The target is an L,D-TPase catalytic domain-containing protein from Alphaproteobacteria.

Target sequence: MLISRRLFLLGISATALSACSTTRQPVVQEPVIDPYYQRMYGTMPNEPYMVAAMDLRRVDPKWWRQEVEYYTTERPGTLVVDTPAHYLYLVLENNRALRYGIGVGKDEALVFRGDATIGRKAEWPRWTPTQSMIRREPERYGPYAGGMGPGPENPLGPRALYLYKNGRDTLFRIHGTTEPYTIGTNVSSGCIRLMNQDIIDLYARVPVGARVTVINA

Starting binder sequence: SRKELKKELQELFEKFVKEGNTDKKKFVEGLREIIQKFYEKNPGEDDQNAAVALLYDFVEKFREWLKKKQ

Here is the predicted structure of the unmutated complex.
């Protein structure tokens, strides 16, 4: 029955059955991602270095940047980093916030908790590999022992926000990543990471002096 | 200098090892204090980034030491 089409009639080929059965077979439709988000997470051609588009099929929609209802005592313009939930909120007016998915470091001793301010911002920051990284991958990182410049291989990505408390650098950073598909997870290294399109957006909205609260409950 | 910074961080680590002090939070706080003093004398971005890299190296070193004690 299945392949009787090939034997259907020698004069009327299985191809004719295929043509005659042009009644559309059910097409399994892949989910269509709203073009709004495709553009939001597309390449950034005005950046001086590559920012790769996200494949949003690999990212749970809850990690996509979106405006949400958010009840808080924090004033508008404050960043709230909710490490257990893997979200960063930029507080807006009228019980709203702009919500970003984040990656969080696993090491409890490196986790910052409490209030800070953004003390410094950098576009396409420099970064220095650890000695441990150089030992494990000397050809990759050895040339950068004095510092790595901006570029697509720099782990800080296109932007960094530096947290200060009482006039002192906390050594805690909010930045981009070379591993954007780990957003929503805990990873071994220390700070708050956003998808690169997200940190670029956040950076543009957040002045030096903005308040930051980090929750690690 | 970066050599002096690394020496101070190493001395802190060796103090914790000698005392058998396994308090990771207190160790990291000590590292941060040493690095803050270095920052005040060394405002260059690459020096400051090197200090952060050393922070992570010594946290890893302490973690490895803790595993050996277990």
């Amino acid at each position: 029955m299945l392949i009787s089409r090939r034997l259907f009639l020698l004069g009327i080929s299985a191809t004719a059955l295929s043509a005659c059965s042009t009644t559309r077979q059910p097409v399994v439709q892949e989910p269509v991602i709203d073009p709004y988000y495709q553009r939001m997470y597309g390449t950034m051609p005005n950046e001086p270095y590559m920012v790769a588009a996200m494949d949003l099929r690999r990212v749970d929609p809850k990690w996509w940047r979106q405006e949400v209802e958010y009840y808080t005592t924090e004033r508008p313009g404050t960043l709230v980093v909710d490490t257990p939930a893997h979200y960063l909120y930029l507080v807006l007016e009228n019980n709203r916030a702009l919500r970003y998915g984040i990656g969080v470091g696993k090491d409890e001793a490196l986790v910052f908790r409490g209030d800070a301010t953004i003390g410094r911002k950098a576009e396409w920051p420099r970064w220095t590999p650890t000695q441990s990284m150089i030992r494990r991958e000397p050809e990759r990182y050895g040339p950068y022992a004095g510092g790595m410049g901006p570029g697509p291989e720099n782990p800080l990505g296109p932007r960094a926000l530096y947290l200060y408390k009482n006039g002192r650098d906390t050594l805690f950073r909010i930045h981009g990543t070379t591993e954007p598909y780990t957003i929503g997870t805990n990873v071994s290294s220390g700070c708050i990471r956003l998808m690169n399109q997200d940190i670029i957006d956040l950076y543009a909205r957040v002045p030096v002096g903005a308040r930051v609260t980090v929750i690690n409950a | 200098s970066r050599k002096e910074l690394k020496k101070e961080l190493q001395e802190l680590f060796e103090k914790f090892v000698k005392e058998g002090n396994t308090d990771k939070k207190k160790f990291v706080e000590g590292l941060r204090e040493i690095i803050q003093k270095f920052y005040e004398k060394n405002p260059g971005e690459d020096d400051q980034n090197a200090a952060v890299a050393l922070l992570y190296d010594f946290v890893e070193k302490f973690r490895e030491w803790l595993k050996k004690k277990q």

Every structure and outcome here is a computed prediction, not a laboratory measurement.

## Variant 1: Arg32Lys

Problem: Following Arg32Lys in helix 2, how does the binder compare with the starting design?

Solution: It is predicted to bind better. Arg32 hydrogen-bonds to the backbone of the target's Thr170, whereas lysine only grazes target Leu110 and Leu171, so the contacts do not explain the gain. This becomes the best design so far, the base for mutations until something beats it.

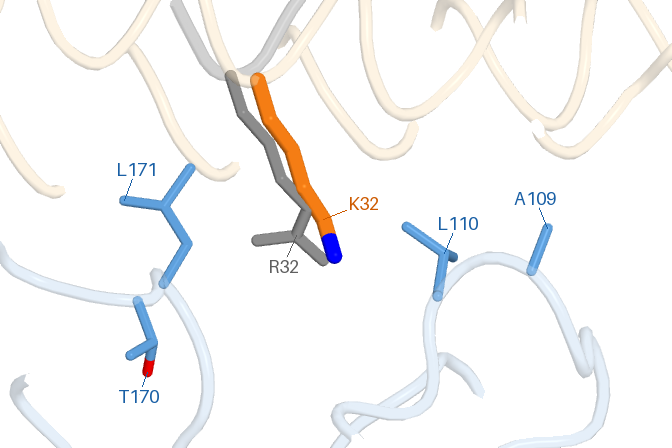
Arg32Lys, with the old side chain gray, the new one orange, and target residues including Leu110, Thr170 and Leu171 blue. In every panel, a dashed line is a polar contact in that particular model; only those that persist from model to model count as bonds in the text.

## Variant 2: Glu45Gln and Asn49Asp

Problem: Would a variant with Glu45Gln and Asn49Asp, both in helix 3, outcompete the best design so far?

Solution: Plausibly not; they are evenly matched in the prediction, and neither mutation is kept. Gln45 replaces a salt bridge to the target's Arg120 with a hydrogen bond, while Asp49 loses a hydrogen bond to the backbone of target Arg126. Retaining one negative charge near these arginines may compensate.

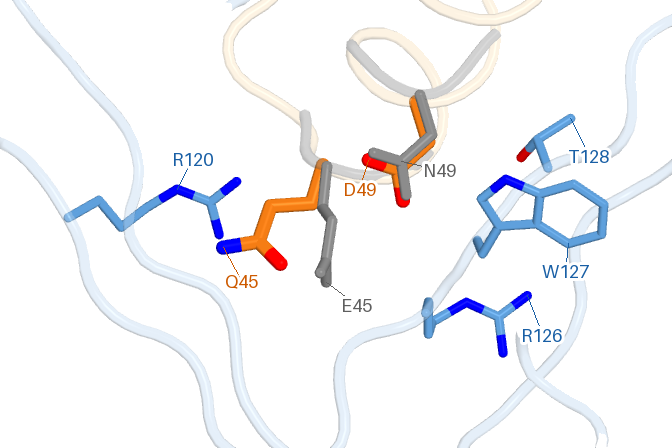
Glu45Gln and Asn49Asp beside target Arg120, Arg126, Trp127 and Thr128.

## Variant 3: Lys32Glu

Problem: What verdict would you give Lys32Glu for binding the target?

Solution: Neutral; predicted binding is flat, and Lys32 stays. Glutamate makes only glancing contact, as lysine does, here with the target's Thr170 and Leu171. Charge seems to matter little at this position.

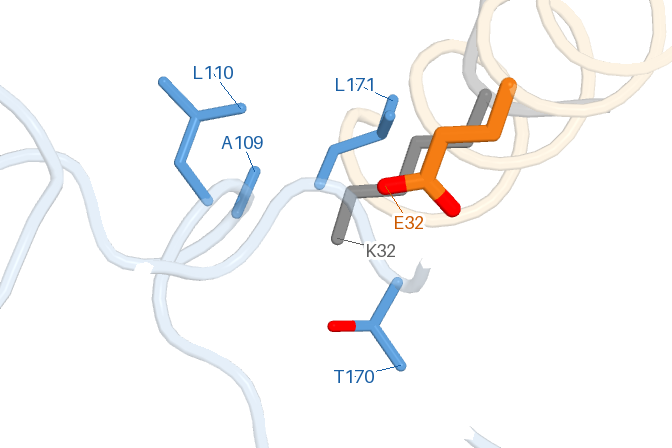
Lys32Glu beside target Leu110, Thr170 and Leu171.

## Variant 4: Asp46Leu and Asp57Pro

Problem: Do Asp46Leu and Asp57Pro, in helix 3, make the binder stick better?

Solution: No, predicted binding is far worse, and the variant cannot be placed reliably on the target. Asp46 normally forms a salt bridge with target Arg126, and Asp57 hydrogen-bonds to the backbone of target Gln131 and Ser132. Neither replacement can do that, and proline may distort the helix, but their separate effects are unknown.

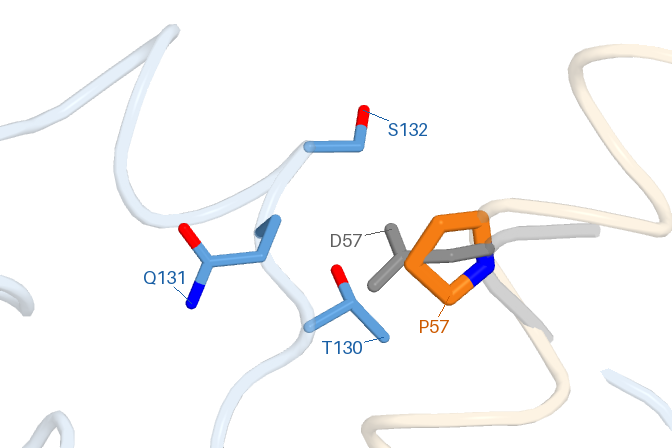
Asp57Pro laid onto the earlier design's pose, beside target Thr130, Gln131 and Ser132.

## Variant 5: Asn49Met

Problem: Following Asn49Met, how does the binder compare with the best design so far?

Solution: It is predicted to bind far worse. Methionine lies against the target's Arg126, Trp127 and Thr128 but gives up the hydrogen bond to the Arg126 backbone, and the binder's Glu45 stops resting on that arginine. This loop appears to suit a short polar side chain better than a longer, greasy one.

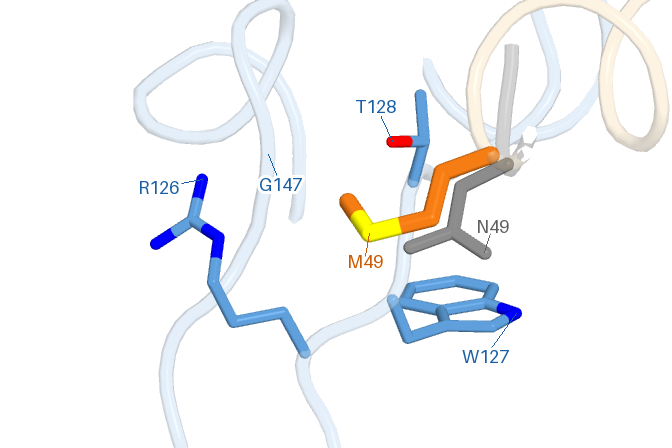
Asn49Met beside target Arg126, Trp127 and Thr128.

## Variant 6: Glu45Arg

Problem: Would the Glu45Arg variant outcompete the best design so far?

Solution: No, it is expected to lose by a wide margin, and no dependable bound arrangement emerges. Glu45 pairs with the target's Arg120 and leans on its Arg126. Another arginine here removes the salt bridge and probably repels both.

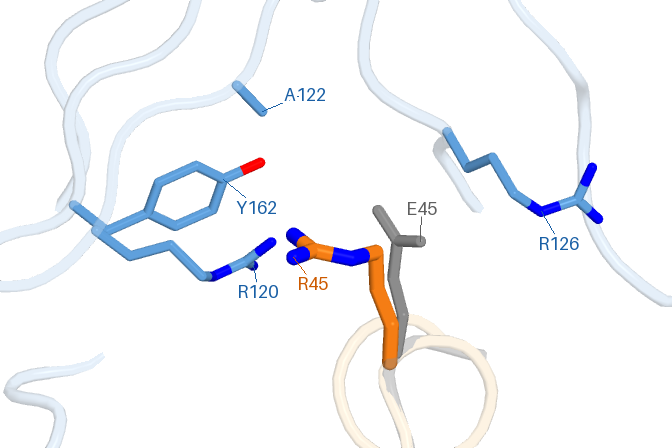
Glu45Arg laid onto the earlier design's pose, beside target Arg120 and Arg126.

## Variant 7: Glu45Trp and Asn49Trp

Problem: What verdict would you give Glu45Trp with Asn49Trp?

Solution: Strongly unfavourable; predicted binding falls steeply, leaving the binder's placement uncertain. The mutations remove the side chains that bond to target Arg120 and the Arg126 backbone. Two bulky rings may also crowd this polar patch.

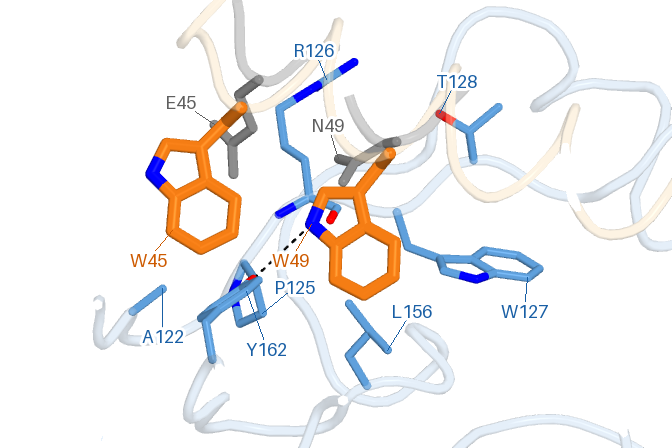
Glu45Trp and Asn49Trp beside target Arg126, Trp127, Thr128 and Tyr162.

## Variant 8: Asn49Gln and Ala50Lys

Problem: In your view, do Asn49Gln and Ala50Lys, neighbours in helix 3, improve binding?

Solution: No, they make predicted binding worse. Lys50 reaches the target's Thr128 and Gly146, where alanine hardly meets Thr128. However, Gln49 loses the backbone hydrogen bond to target Arg126, and binder Glu45 slips off that residue. Glutamine may be too long, although lysine could share the blame.

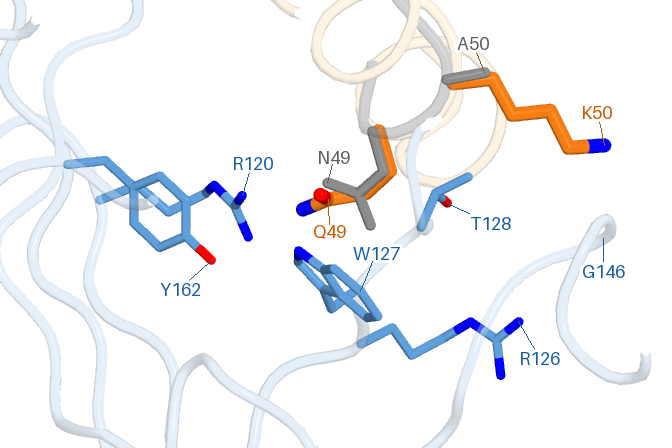
Asn49Gln and Ala50Lys beside target Arg126, Thr128 and Gly146.

## Variant 9: Leu55Ser

Problem: Following Leu55Ser in helix 3, how does the binder compare with the best design so far?

Solution: It is predicted to bind comparably, so Leu55 stays. Serine gives up leucine's packing against target Leu110 and Leu171, and binder Ile35 also loses Leu171. New contacts may offset this: binder Lys32 meets target Thr170, while binder Tyr39 and Tyr56 hydrogen-bond to target Asp169 and the Leu171 backbone, respectively.

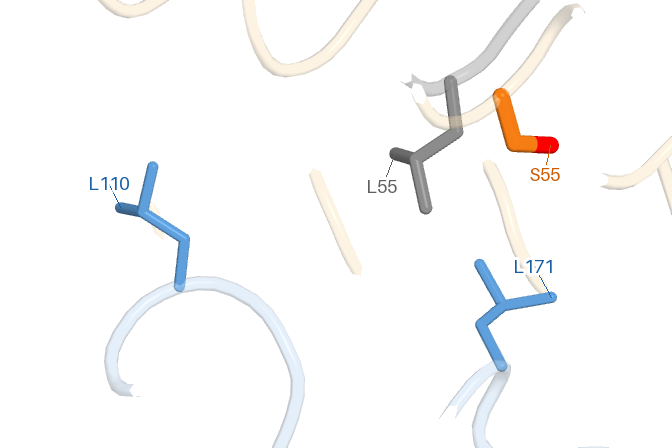
Leu55Ser beside target Leu110 and Leu171.

## Variant 10: Glu45Asp and Asn49Leu

Problem: Would a variant with Glu45Asp and Asn49Leu outcompete the best design so far?

Solution: No, it is predicted to lose heavily. Asp45 keeps the charge but scarcely reaches target Arg120, and Leu49 touches target Arg126 without the hydrogen bond. Binder Gln36 also loses its packing against target Arg168. Shorter reach at 45, lost polarity at 49, or both could be responsible.

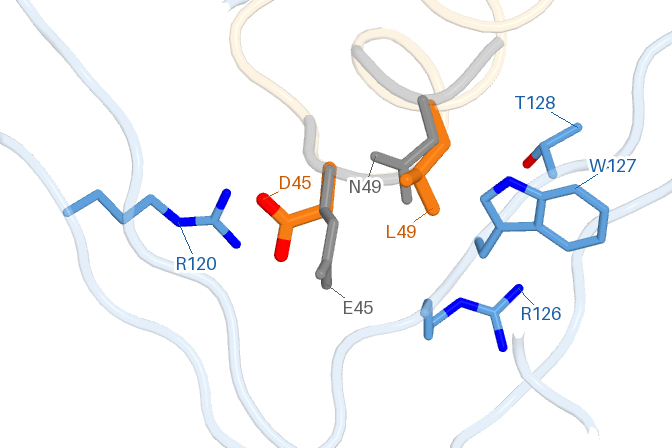
Glu45Asp and Asn49Leu beside target Arg120 and Arg126.

## Variant 11: Gln48Arg and Ala50Phe

Problem: What verdict would you give Gln48Arg with Ala50Phe, both in helix 3?

Solution: Neutral; computed binding holds level, and neither is kept. Gln48 has no lasting target contact, and arginine only brushes the target's Tyr164 and Asp169. Phe50, like alanine, merely skims target Thr128. Both positions seem peripheral.

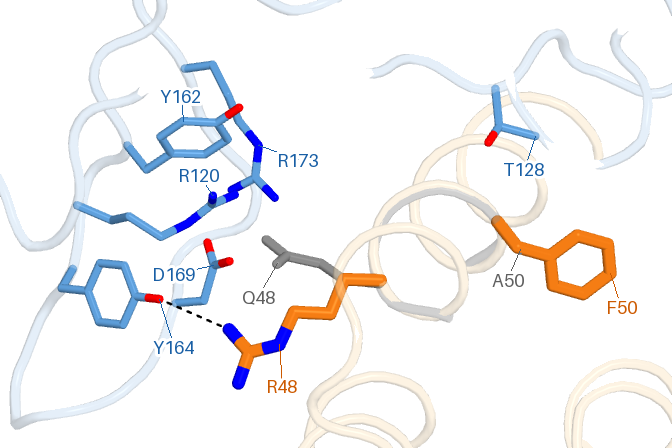
Gln48Arg and Ala50Phe beside target Thr128, Tyr164 and Asp169.

## Variant 12: Gln36Trp and Tyr39Lys

Problem: Do Gln36Trp and Tyr39Lys, in helix 2, make the binder stick better?

Solution: No, predicted binding is much worse. Trp36 keeps glutamine's hydrogen bond to the target's Asp169 backbone but loses the one to Arg168. Where Tyr39 rests on Asp169, lysine adds a salt bridge, yet it also approaches the target's positive Arg173. Binder Ile35 loses its packing against target Leu171 too. The lost contacts and repulsion plausibly outweigh the new bridge.

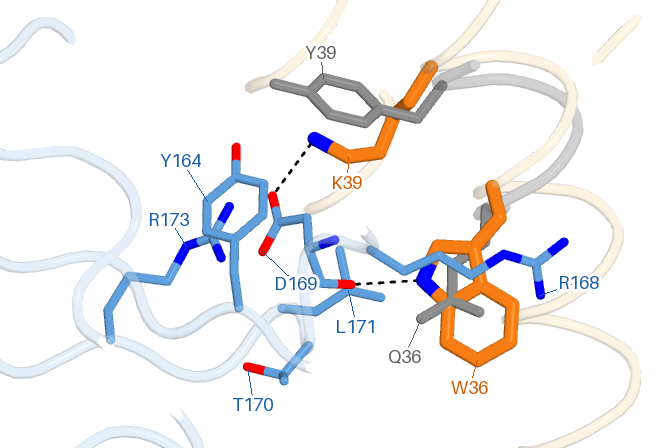
Gln36Trp and Tyr39Lys beside target Arg168, Asp169, Leu171 and Arg173.

## Variant 13: Val28Met

Problem: Following Val28Met in helix 2, how does the binder compare with the best design so far?

Solution: Modelled binding is about the same, and Val28 stays. Valine sits against the target's Ala109, while methionine lies against neighbouring Leu110. One hydrophobic contact apparently substitutes for another.

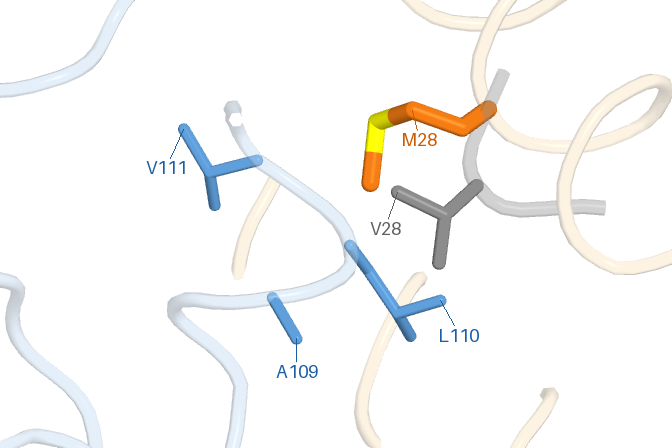
Val28Met beside target Ala109, Leu110 and Val111.

## Variant 14: Gln36Asn and Tyr56Leu

Problem: Would a variant with Gln36Asn in helix 2 and Tyr56Leu in helix 3 outcompete the best design so far?

Solution: No, it is predicted to fall far behind, with no trustworthy placement on the target. Gln36 hydrogen-bonds to target Arg168 and the Asp169 backbone, and Tyr56 rests against target Leu110. The smaller replacements may not span those gaps, though neither is tested alone.

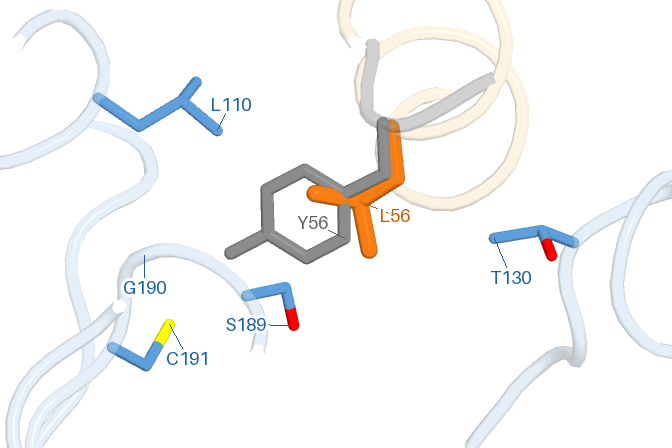
Tyr56Leu laid onto the earlier design's pose, beside target Leu110, Thr130 and Gly190.

## Variant 15: Ile35Met

Problem: What verdict would you give Ile35Met, in helix 2?

Solution: Unfavourable; predicted binding goes down. Both side chains nestle against the target's Leu171, so the contacts leave the drop unexplained. Branched isoleucine may simply offer a firmer surface than flexible methionine.

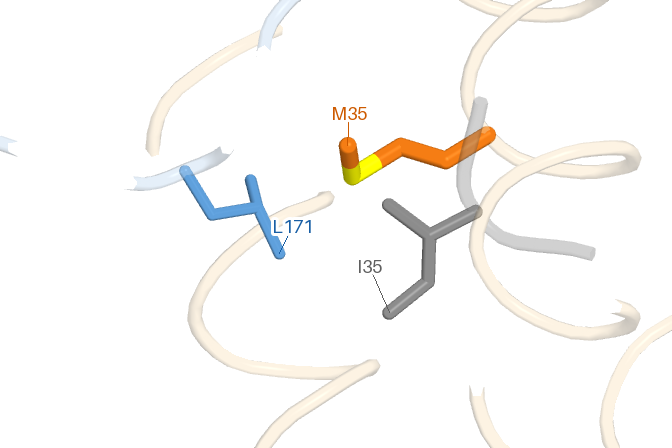
Ile35Met beside target Leu171.

## Variant 16: Glu45Trp

Problem: Does Glu45Trp alone make the binder stick better?

Solution: No, it worsens predicted binding. Tryptophan lies against target Arg120 but forfeits the salt bridge and the contact with target Arg126. The loss is milder than with Glu45Arg, perhaps because nothing is repelled. It is also milder than in variant 7, suggesting that Asn49Trp adds harm there.

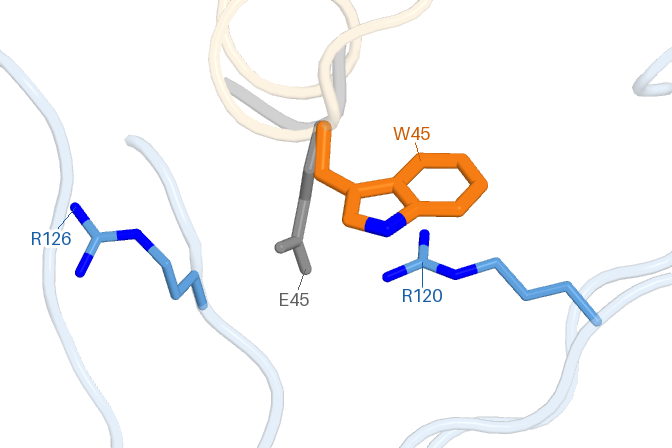
Glu45Trp beside target Arg120 and Arg126.

## Variant 17: Tyr39Arg and Asp46Tyr

Problem: Following Tyr39Arg and Asp46Tyr, how does the binder compare with the best design so far?

Solution: It is predicted to bind far worse, and its position on the target is unresolved. The pair removes the ring resting on target Asp169 and the salt bridge to target Arg126. Arg39 might also be repelled by target Arg173, but either mutation could dominate.

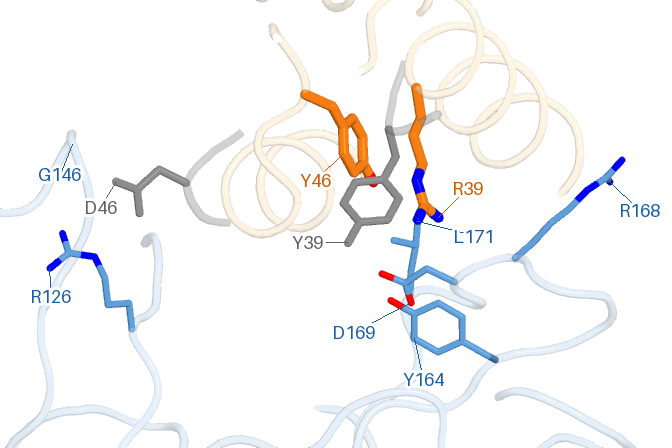
Tyr39Arg and Asp46Tyr beside target Arg126, Asp169 and Leu171.

## Variant 18: Lys24Ile and Lys37Asn

Problem: Would a variant with Lys24Ile and Lys37Asn, both in helix 2, outcompete the best design so far?

Solution: Yes, the prediction suggests it would, and both are kept. Ile24 gives up lysine's salt bridge to target Asp107 but stays against target Ala109. Asn37 gains a hydrogen bond to target Arg168, where lysine has no stable contact. A nonpolar partner for Ala109 and less positive charge near Arg168 may each help, but the credit cannot be divided.

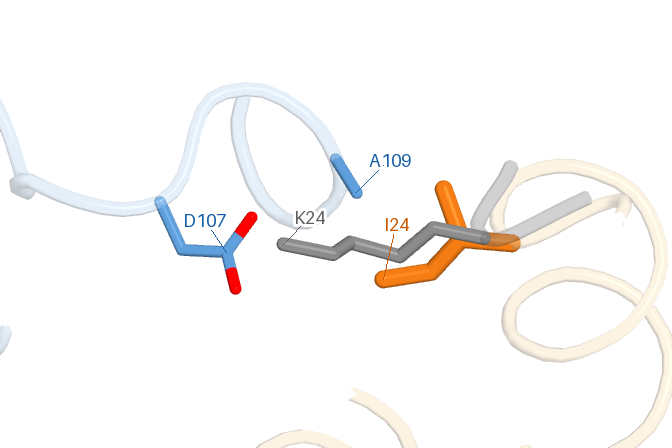
Lys24Ile beside target Asp107 and Ala109.

## What this target wants

The best design overall carries Arg32Lys, Lys24Ile and Lys37Asn, and is predicted to bind far better than the start.

Final binder sequence: SRKELKKELQELFEKFVKEGNTDIKKFVEGLKEIIQNFYEKNPGEDDQNAAVALLYDFVEKFREWLKKKQ

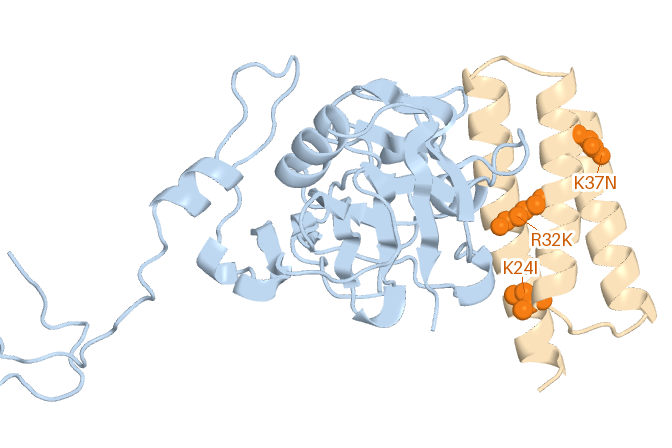
The final complex, with the target pale blue, the binder pale orange and side chains that differ from the start as orange spheres.

The predictions favor acidic and short polar side chains facing the target's Arg120 and Arg126: the binder's Glu45, Asp46 and Asn49, with Gln45 and Asp49 tolerated as a pair. Around target Arg168, they favor acids and amides, supplied by binder Glu33, Gln36, Asn37 and Glu40.

The target's Ala109, Leu110 and Leu171 take hydrophobic partners, including binder Ile24, Ile35, Tyr39, Tyr56 and Val59. Binder Asp57, Glu60 and Arg63 add polar links to the target's Gln131, Ser132, Arg136 and Asp107, though none is tested alone. Binder positions 28, 48, 50 and 55 accept some change, and at 32 lysine or glutamate appears preferable to arginine.

The predictions argue against arginine or tryptophan at binder position 45, methionine at 35, and longer or hydrophobic side chains at 49. Paired mutations also suggest, less certainly, avoiding positive charge at 39, proline at 57, and replacement of Gln36, Asp46 or Tyr56.